# Exploring a minibinder's interface with a LysR family regulator

The target, a LysR family transcriptional regulator from Methylobacterium (possibly a single domain): MATIAILIGTQAGARLLAAASEREAALSAETFLLRLPVRTLPAPLWVQCADPAVSGRLTGYLNALQDEQVRERDARVRRA

The starting design, a 65-residue minibinder: SMIEEYKAYSKEELKEMISLFGERIAELENQLAALPEGSPKYEKTLADYETVKEWKSETVEVLNA

Predicted starting complex, target first:
Amino acid sequence: MATIAILIGTQAGARLLAAASEREAALSAETFLLRLPVRTLPAPLWVQCADPAVSGRLTGYLNALQDEQVRERDARVRRA
Amino acid sequence: SMIEEYKAYSKEELKEMISLFGERIAELENQLAALPEGSPKYEKTLADYETVKEWKSETVEVLNA
Repeated sequence: MATIAILIGTQAGARLLAAASEREAALSAETFLLRLPVRTLPAPLWVQCADPAVSGRLTGYLNALQDEQVRERDARVRRA
Repeated sequence: SMIEEYKAYSKEELKEMISLFGERIAELENQLAALPEGSPKYEKTLADYETVKEWKSETVEVLNA
């Protein structure tokens, strides 16, 4: 039962997903981010849906998560 | 090129993607208007904008194929 169409954009392309709520959209987008090879980050990640406020919140959430992934990767490289 | 990947979507899904790409383009245009031309952030945003325009065009091409 999908109620929100979202478009998740990366450097490689865009993917249309359906989500039942903003929270489920955030989980889907996070799952997509976590599957990306860490070496390819930071990538131009964004989320777009019909509601611009929701789009902004989801994009901001993904960018914050990406920043954390990059910091953890860089910390690991420095220890090695 | 996203054309082969977009062929897997239905016509209704392609129309939705085109609409959402359009909204993303408008948002990027708003961001560009607020940024100092030539700044690093402006240049990055401009590159993203051009990329999304290309993807929208490819999606339209698949819809009309």

The site centers on target strands carrying hydrophobic Leu7, Ala14, Leu16 and Trp46, along with polar Gln48. The binder's second helix lies across them, presenting Met17, Leu20, Phe21 and Arg24, while its first and third helices approach the target around Gly13.

All structures and outcomes here are computed, with no binding measurements behind them. Each mutant is built from the running best and compared with it, and mutations always refer to the binder.

## 1. Met2 to Leu, Leu20 to Lys, Phe21 to Arg

This mutant ranks far lower than the start, with no reliable binding pose. Leu20 and Phe21 both originally cover target Leu7, so placing charges on that hydrophobic surface is a likely cause, though the first-helix mutation may contribute.

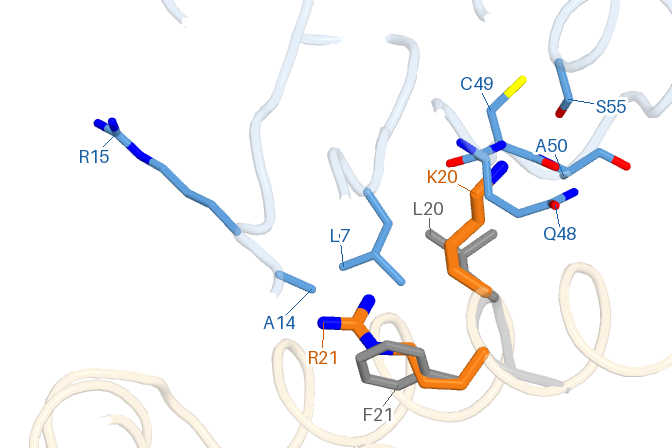
Leu20 to Lys and Phe21 to Arg, overlaid on the earlier pose, with old side chains gray, new ones orange and target residues, including Leu7, Ala14 and Gln48, blue. Each close-up shows one of several predicted models, with close polar atoms joined by dashes; the description keeps to bonds found in a majority of the models.

## 2. Lys15 to Glu, Glu23 to Arg, Arg24 to Lys

The result is a predicted loss. Along the second helix, position 15 stays off the target, Arg23 adds a hydrogen bond to the backbone of target Ala50, and Lys24 still meets target Trp46 and Gln48. These contacts do not explain the drop.

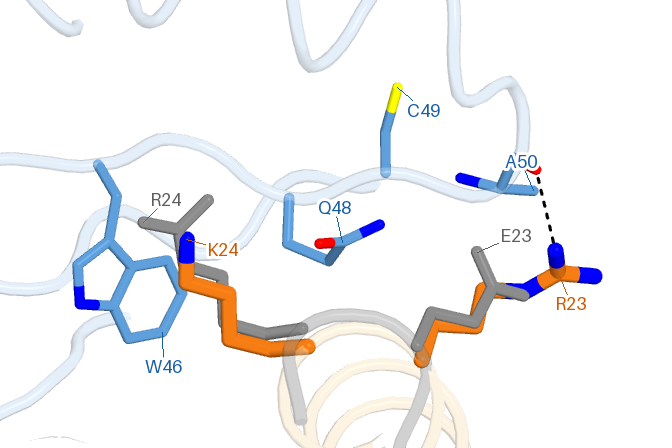
Glu23 to Arg and Arg24 to Lys beside target Trp46, Gln48 and Ala50.

## 3. Glu16 to Asn, Arg24 to Lys, Lys44 to Ile

These mutations rank lower, and their pose is uncertain. Beforehand, Glu16 rests on target Ala5 and third-helix Lys44 grazes target Pro44. Lys24 recurs from the previous mutant, hinting that arginine's flat guanidinium group better suits target Trp46.

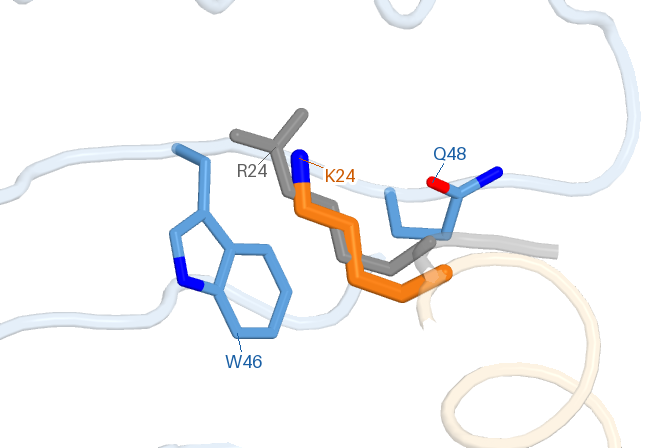
Arg24 to Lys next to target Trp46 and Gln48.

## 4. Met2 to Gln, Glu16 to Ile, Glu23 to Gln

A predicted gain makes this the running best. Gln2 and Gln23 keep their predecessors' packing and add hydrogen bonds to the target backbone at Ala12 and Ala50, respectively. Position 16 shifts from target Ala5 to Leu16. Glutamine's amide can donate hydrogen bonds, plausibly suiting these loops, but no mutation is tested alone.

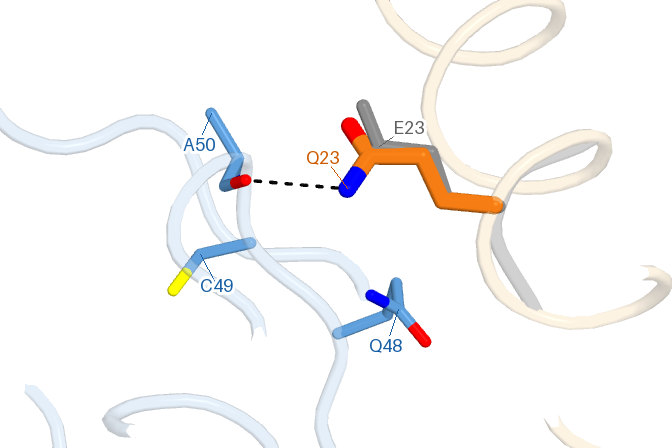
Glu23 to Gln beside target Gln48, Cys49 and Ala50.

## 5. Glu27 to Gln, Asp48 to Met

This pair is predicted to destabilize the complex. On the third helix, Met48 reaches target Trp46, where aspartate only brushed Pro44. Second-helix Gln27 makes just glancing contact, and nearby Gln23 loses its bond to target Ala50, which may outweigh the new packing.

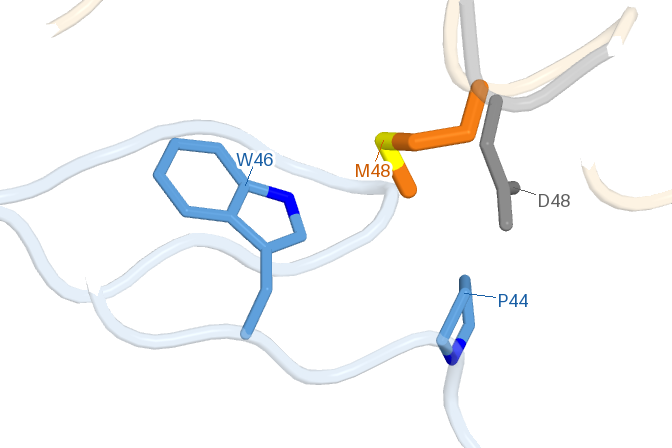
Asp48 to Met near target Pro44 and Trp46.

## 6. Leu20 to Lys, Gln23 to Asn

A large predicted loss follows, and the binder cannot be placed with confidence. Lysine again replaces the leucine lying against target Leu7, Gln48 and Cys49, suggesting that charge is unwelcome there. The shorter asparagine may also fail to reach target Ala50.

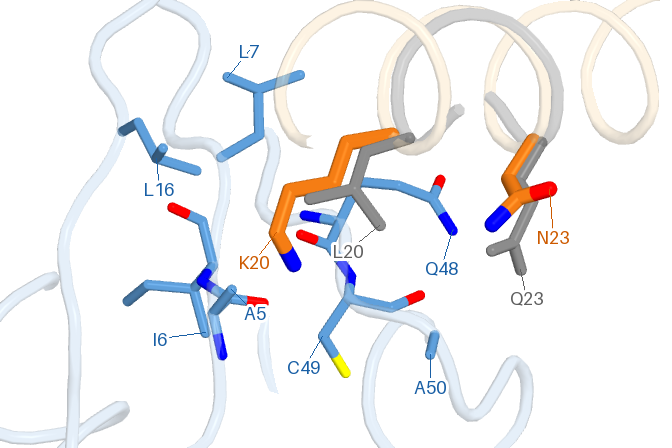
Leu20 to Lys and Gln23 to Asn, overlaid on the earlier pose near target Leu7, Gln48 and Ala50.

## 7. Tyr9 to Ile, Glu13 to Asp, Leu20 to Gly

The mutant ranks much lower and has no dependable pose. Loop residue Tyr9 and second-helix Glu13 normally contact target Leu16, and isoleucine lacks tyrosine's hydrogen-bonding hydroxyl. Glycine removes the packing side chain at position 20 and tends to loosen helices. Any of these could matter.

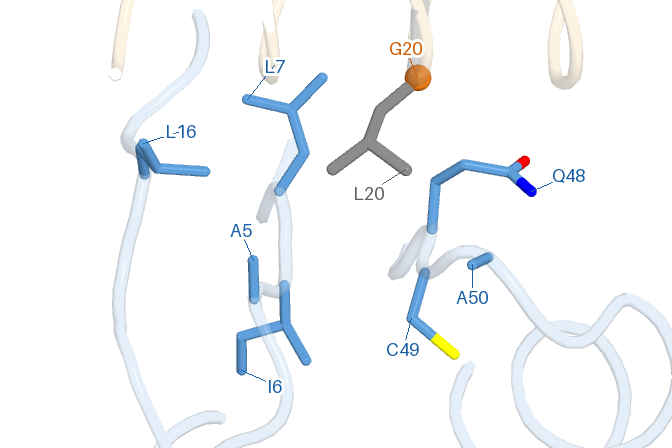
Leu20 to Gly, overlaid on the earlier pose near target Leu7, Gln48 and Cys49.

## 8. Tyr6 to Phe, Thr51 to Ser

This combination ranks higher and is carried forward. First-helix position 6 still only skims target Ala14, and third-helix position 51 has no lasting contact either way. The benefit may be indirect: Gln2 gains a hydrogen bond to the backbone of target Ala14 and Trp55 meets target Gln11, although Leu20 leaves target Gln48.

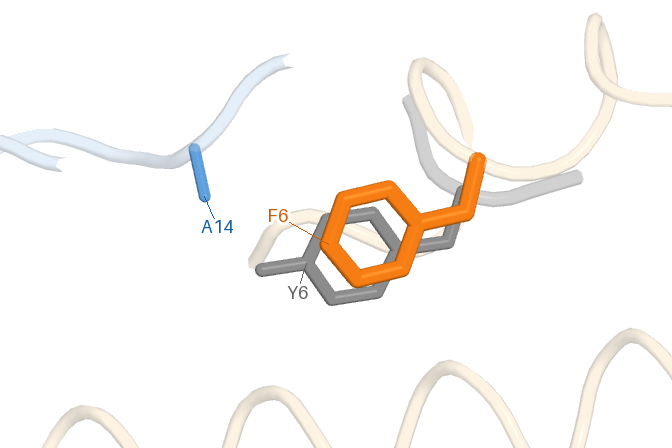
Tyr6 to Phe beside target Ala14.

## 9. Asp48 to Met, Trp55 to Tyr

Together these are predicted to stabilize the complex, and both join the running best. Met48 now lies against target Gln11, Pro44 and Trp46, a surface suited to a flexible nonpolar chain. Also on the third helix, Tyr55 retains much of tryptophan's packing and adds hydrogen bonds to the target backbone at Thr10, Gln11 and Gly13. Elsewhere, Arg24 bonds to target Gln48 and Lys44 settles against target Pro44. Since Met48 also appears in mutant 5, its value may depend on its companions.

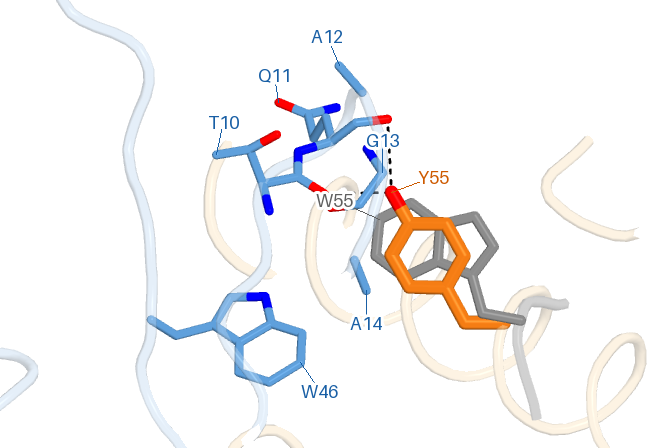
Trp55 to Tyr beside target Thr10 through Ala14 and Trp46.

## 10. Ile16 to Ala, Tyr55 to Phe

The ranking is essentially unchanged, so the running best stands. Ile16 has little contact to lose. Phe55 gives up tyrosine's hydrogen bonds but rests on target Ala12, Gly13 and Ala14, suggesting that those bonds are dispensable.

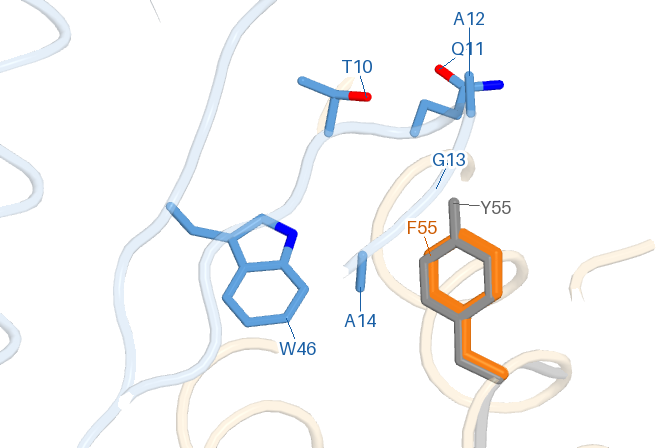
Tyr55 to Phe near target Ala12, Gly13 and Ala14.

## 11. Glu13 to Tyr, Lys44 to Tyr

Here the predicted loss is large. Position 13 abandons target Leu16 for Thr3 and the Ile4 backbone, while position 44 moves from target Pro44 to Gln11. Gln23 loses its bond to target Ala50. The bulky rings may make their new contacts at the expense of the overall fit.

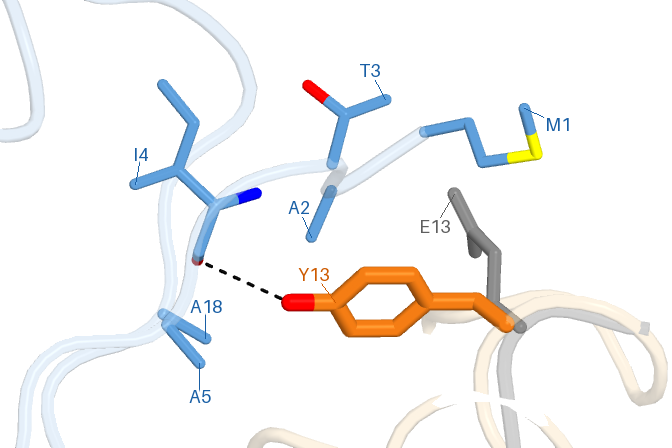
Glu13 to Tyr near target Thr3 and Ile4, with the old binder overlaid on the new pose.

## 12. Phe21 to Val, Arg24 to Met

This pair ranks far lower and adopts a different pose. Val21 touches target Leu16 instead of spanning Leu7, Ala14 and Trp46. Met24 shifts toward target Ala5, Ile6 and Leu7, losing arginine's hydrogen bonds to target Val47 and Gln48. The original pair probably helps orient the second helix.

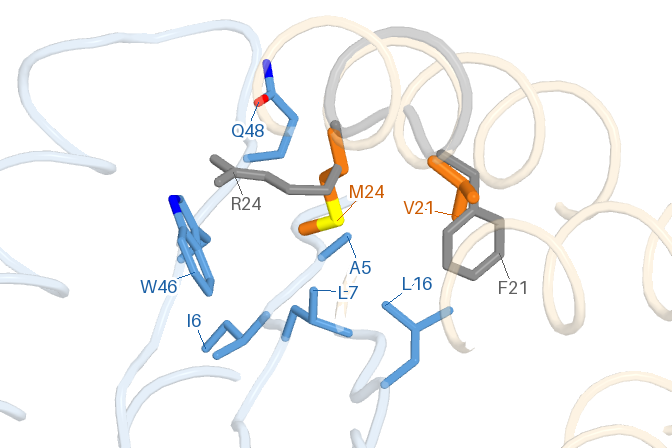
Phe21 to Val and Arg24 to Met near target Leu7, Leu16 and Trp46, with the old binder overlaid on the new pose.

## 13. Glu13 to Lys, Met48 to Leu

These mutations are predicted to destabilize the complex greatly, leaving no trustworthy pose. One reverses a charge beside target Leu16. The other puts a branched chain where methionine fits against target Pro44 and Trp46. Their effects cannot be separated.

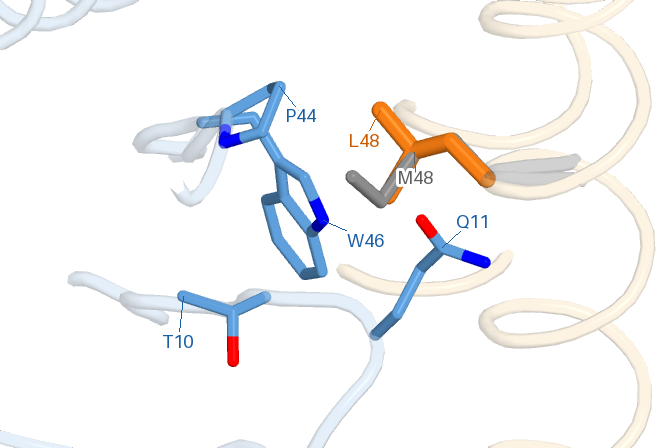
Met48 to Leu, overlaid on the earlier pose near target Gln11, Pro44 and Trp46.

## 14. Phe6 to Trp, Met17 to Gln, Tyr55 to Arg

The outcome is a steep predicted loss. Trp6 makes no stable contact. Gln17 keeps methionine's partners, target Leu7 and Leu16, but its polar amide probably suits them poorly. Arg55 retains a backbone bond to target Gln11 without tyrosine's packing, and both Gln23 and Arg24 lose hydrogen bonds.

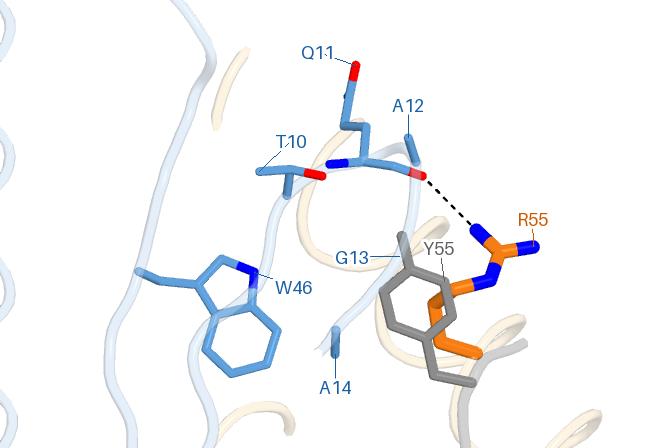
Tyr55 to Arg near target Gln11, Gly13 and Trp46.

## 15. Arg24 to Trp, Met48 to Ser

This mutant ranks far below the running best. Trp24 contacts target Leu7, Trp46 and Gln48 but lacks arginine's hydrogen bonds. Small Ser48 touches only target Trp46, which Phe21 no longer reaches. Lost polar bonds and reduced packing could both contribute.

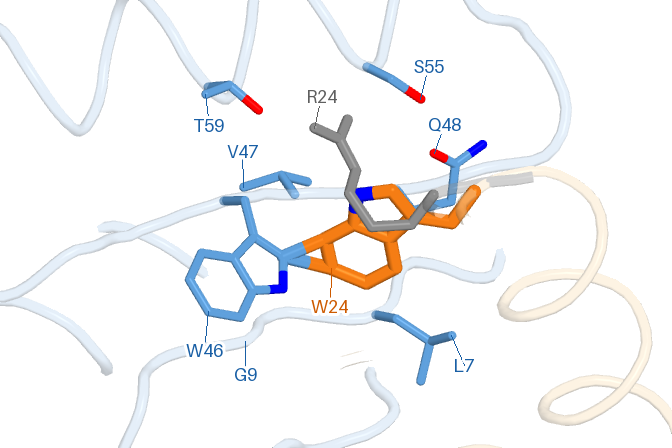
Arg24 to Trp beside target Leu7, Trp46, Val47 and Gln48.

## 16. Lys44 to Gln, Tyr55 to Gln

The prediction is about level, and neither mutation is kept. Gln44 has only faint contact with target Pro44. Gln55 stays against target Gly13 and bonds to the backbone of Thr10 and Ala14, so an aromatic ring appears optional here.

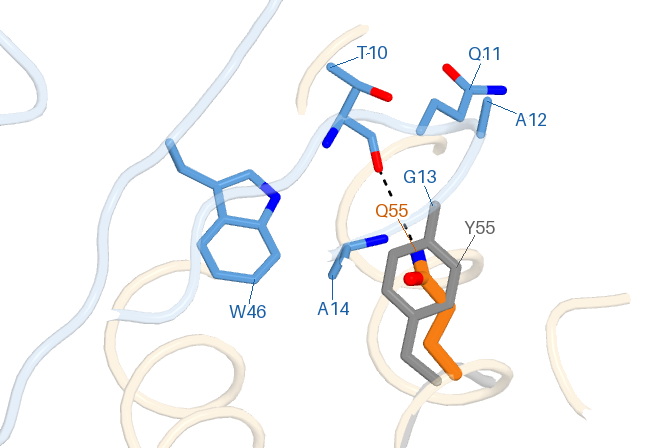
Tyr55 to Gln near target Thr10, Gly13 and Ala14.

## The best design and what the target favors

Mutant 9 is the overall best, ranking far higher than the start, with a confidently predicted interface. It carries Met2 to Gln, Tyr6 to Phe, Glu16 to Ile, Glu23 to Gln, Asp48 to Met, Thr51 to Ser and Trp55 to Tyr.

Its sequence: SQIEEFKAYSKEELKIMISLFGQRIAELENQLAALPEGSPKYEKTLAMYESVKEYKSETVEVLNA

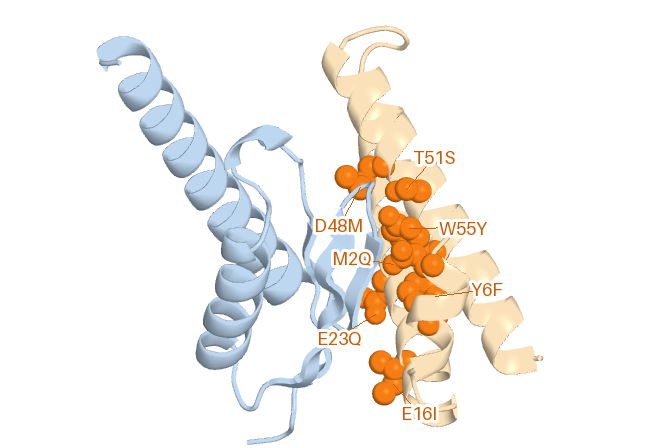
The final complex, with the target pale blue, the binder pale orange and side chains that differ from the start as orange spheres.

The predictions favor a hydrophobic center of binder Met17, Leu20 and Phe21 over target Leu7 and its neighbors. Beside it, Arg24 combines packing against target Trp46 with hydrogen bonds to Val47 and Gln48. Binder Tyr9 and Glu13 cover target Leu16, and flexible Met48 suits the surface around target Pro44 in the final design.

Around the edges, the favored design reaches target backbone through Gln2, Gln23 and Tyr55. Position 55 appears to accept phenylalanine or glutamine too, and position 16 seems to need little bulk.

Because mutations come in groups, individual warnings remain inferences. The predictions discourage charged, polar or much smaller residues in the hydrophobic center, replacements for Glu13 or Arg24, leucine or serine at position 48, and arginine at position 55.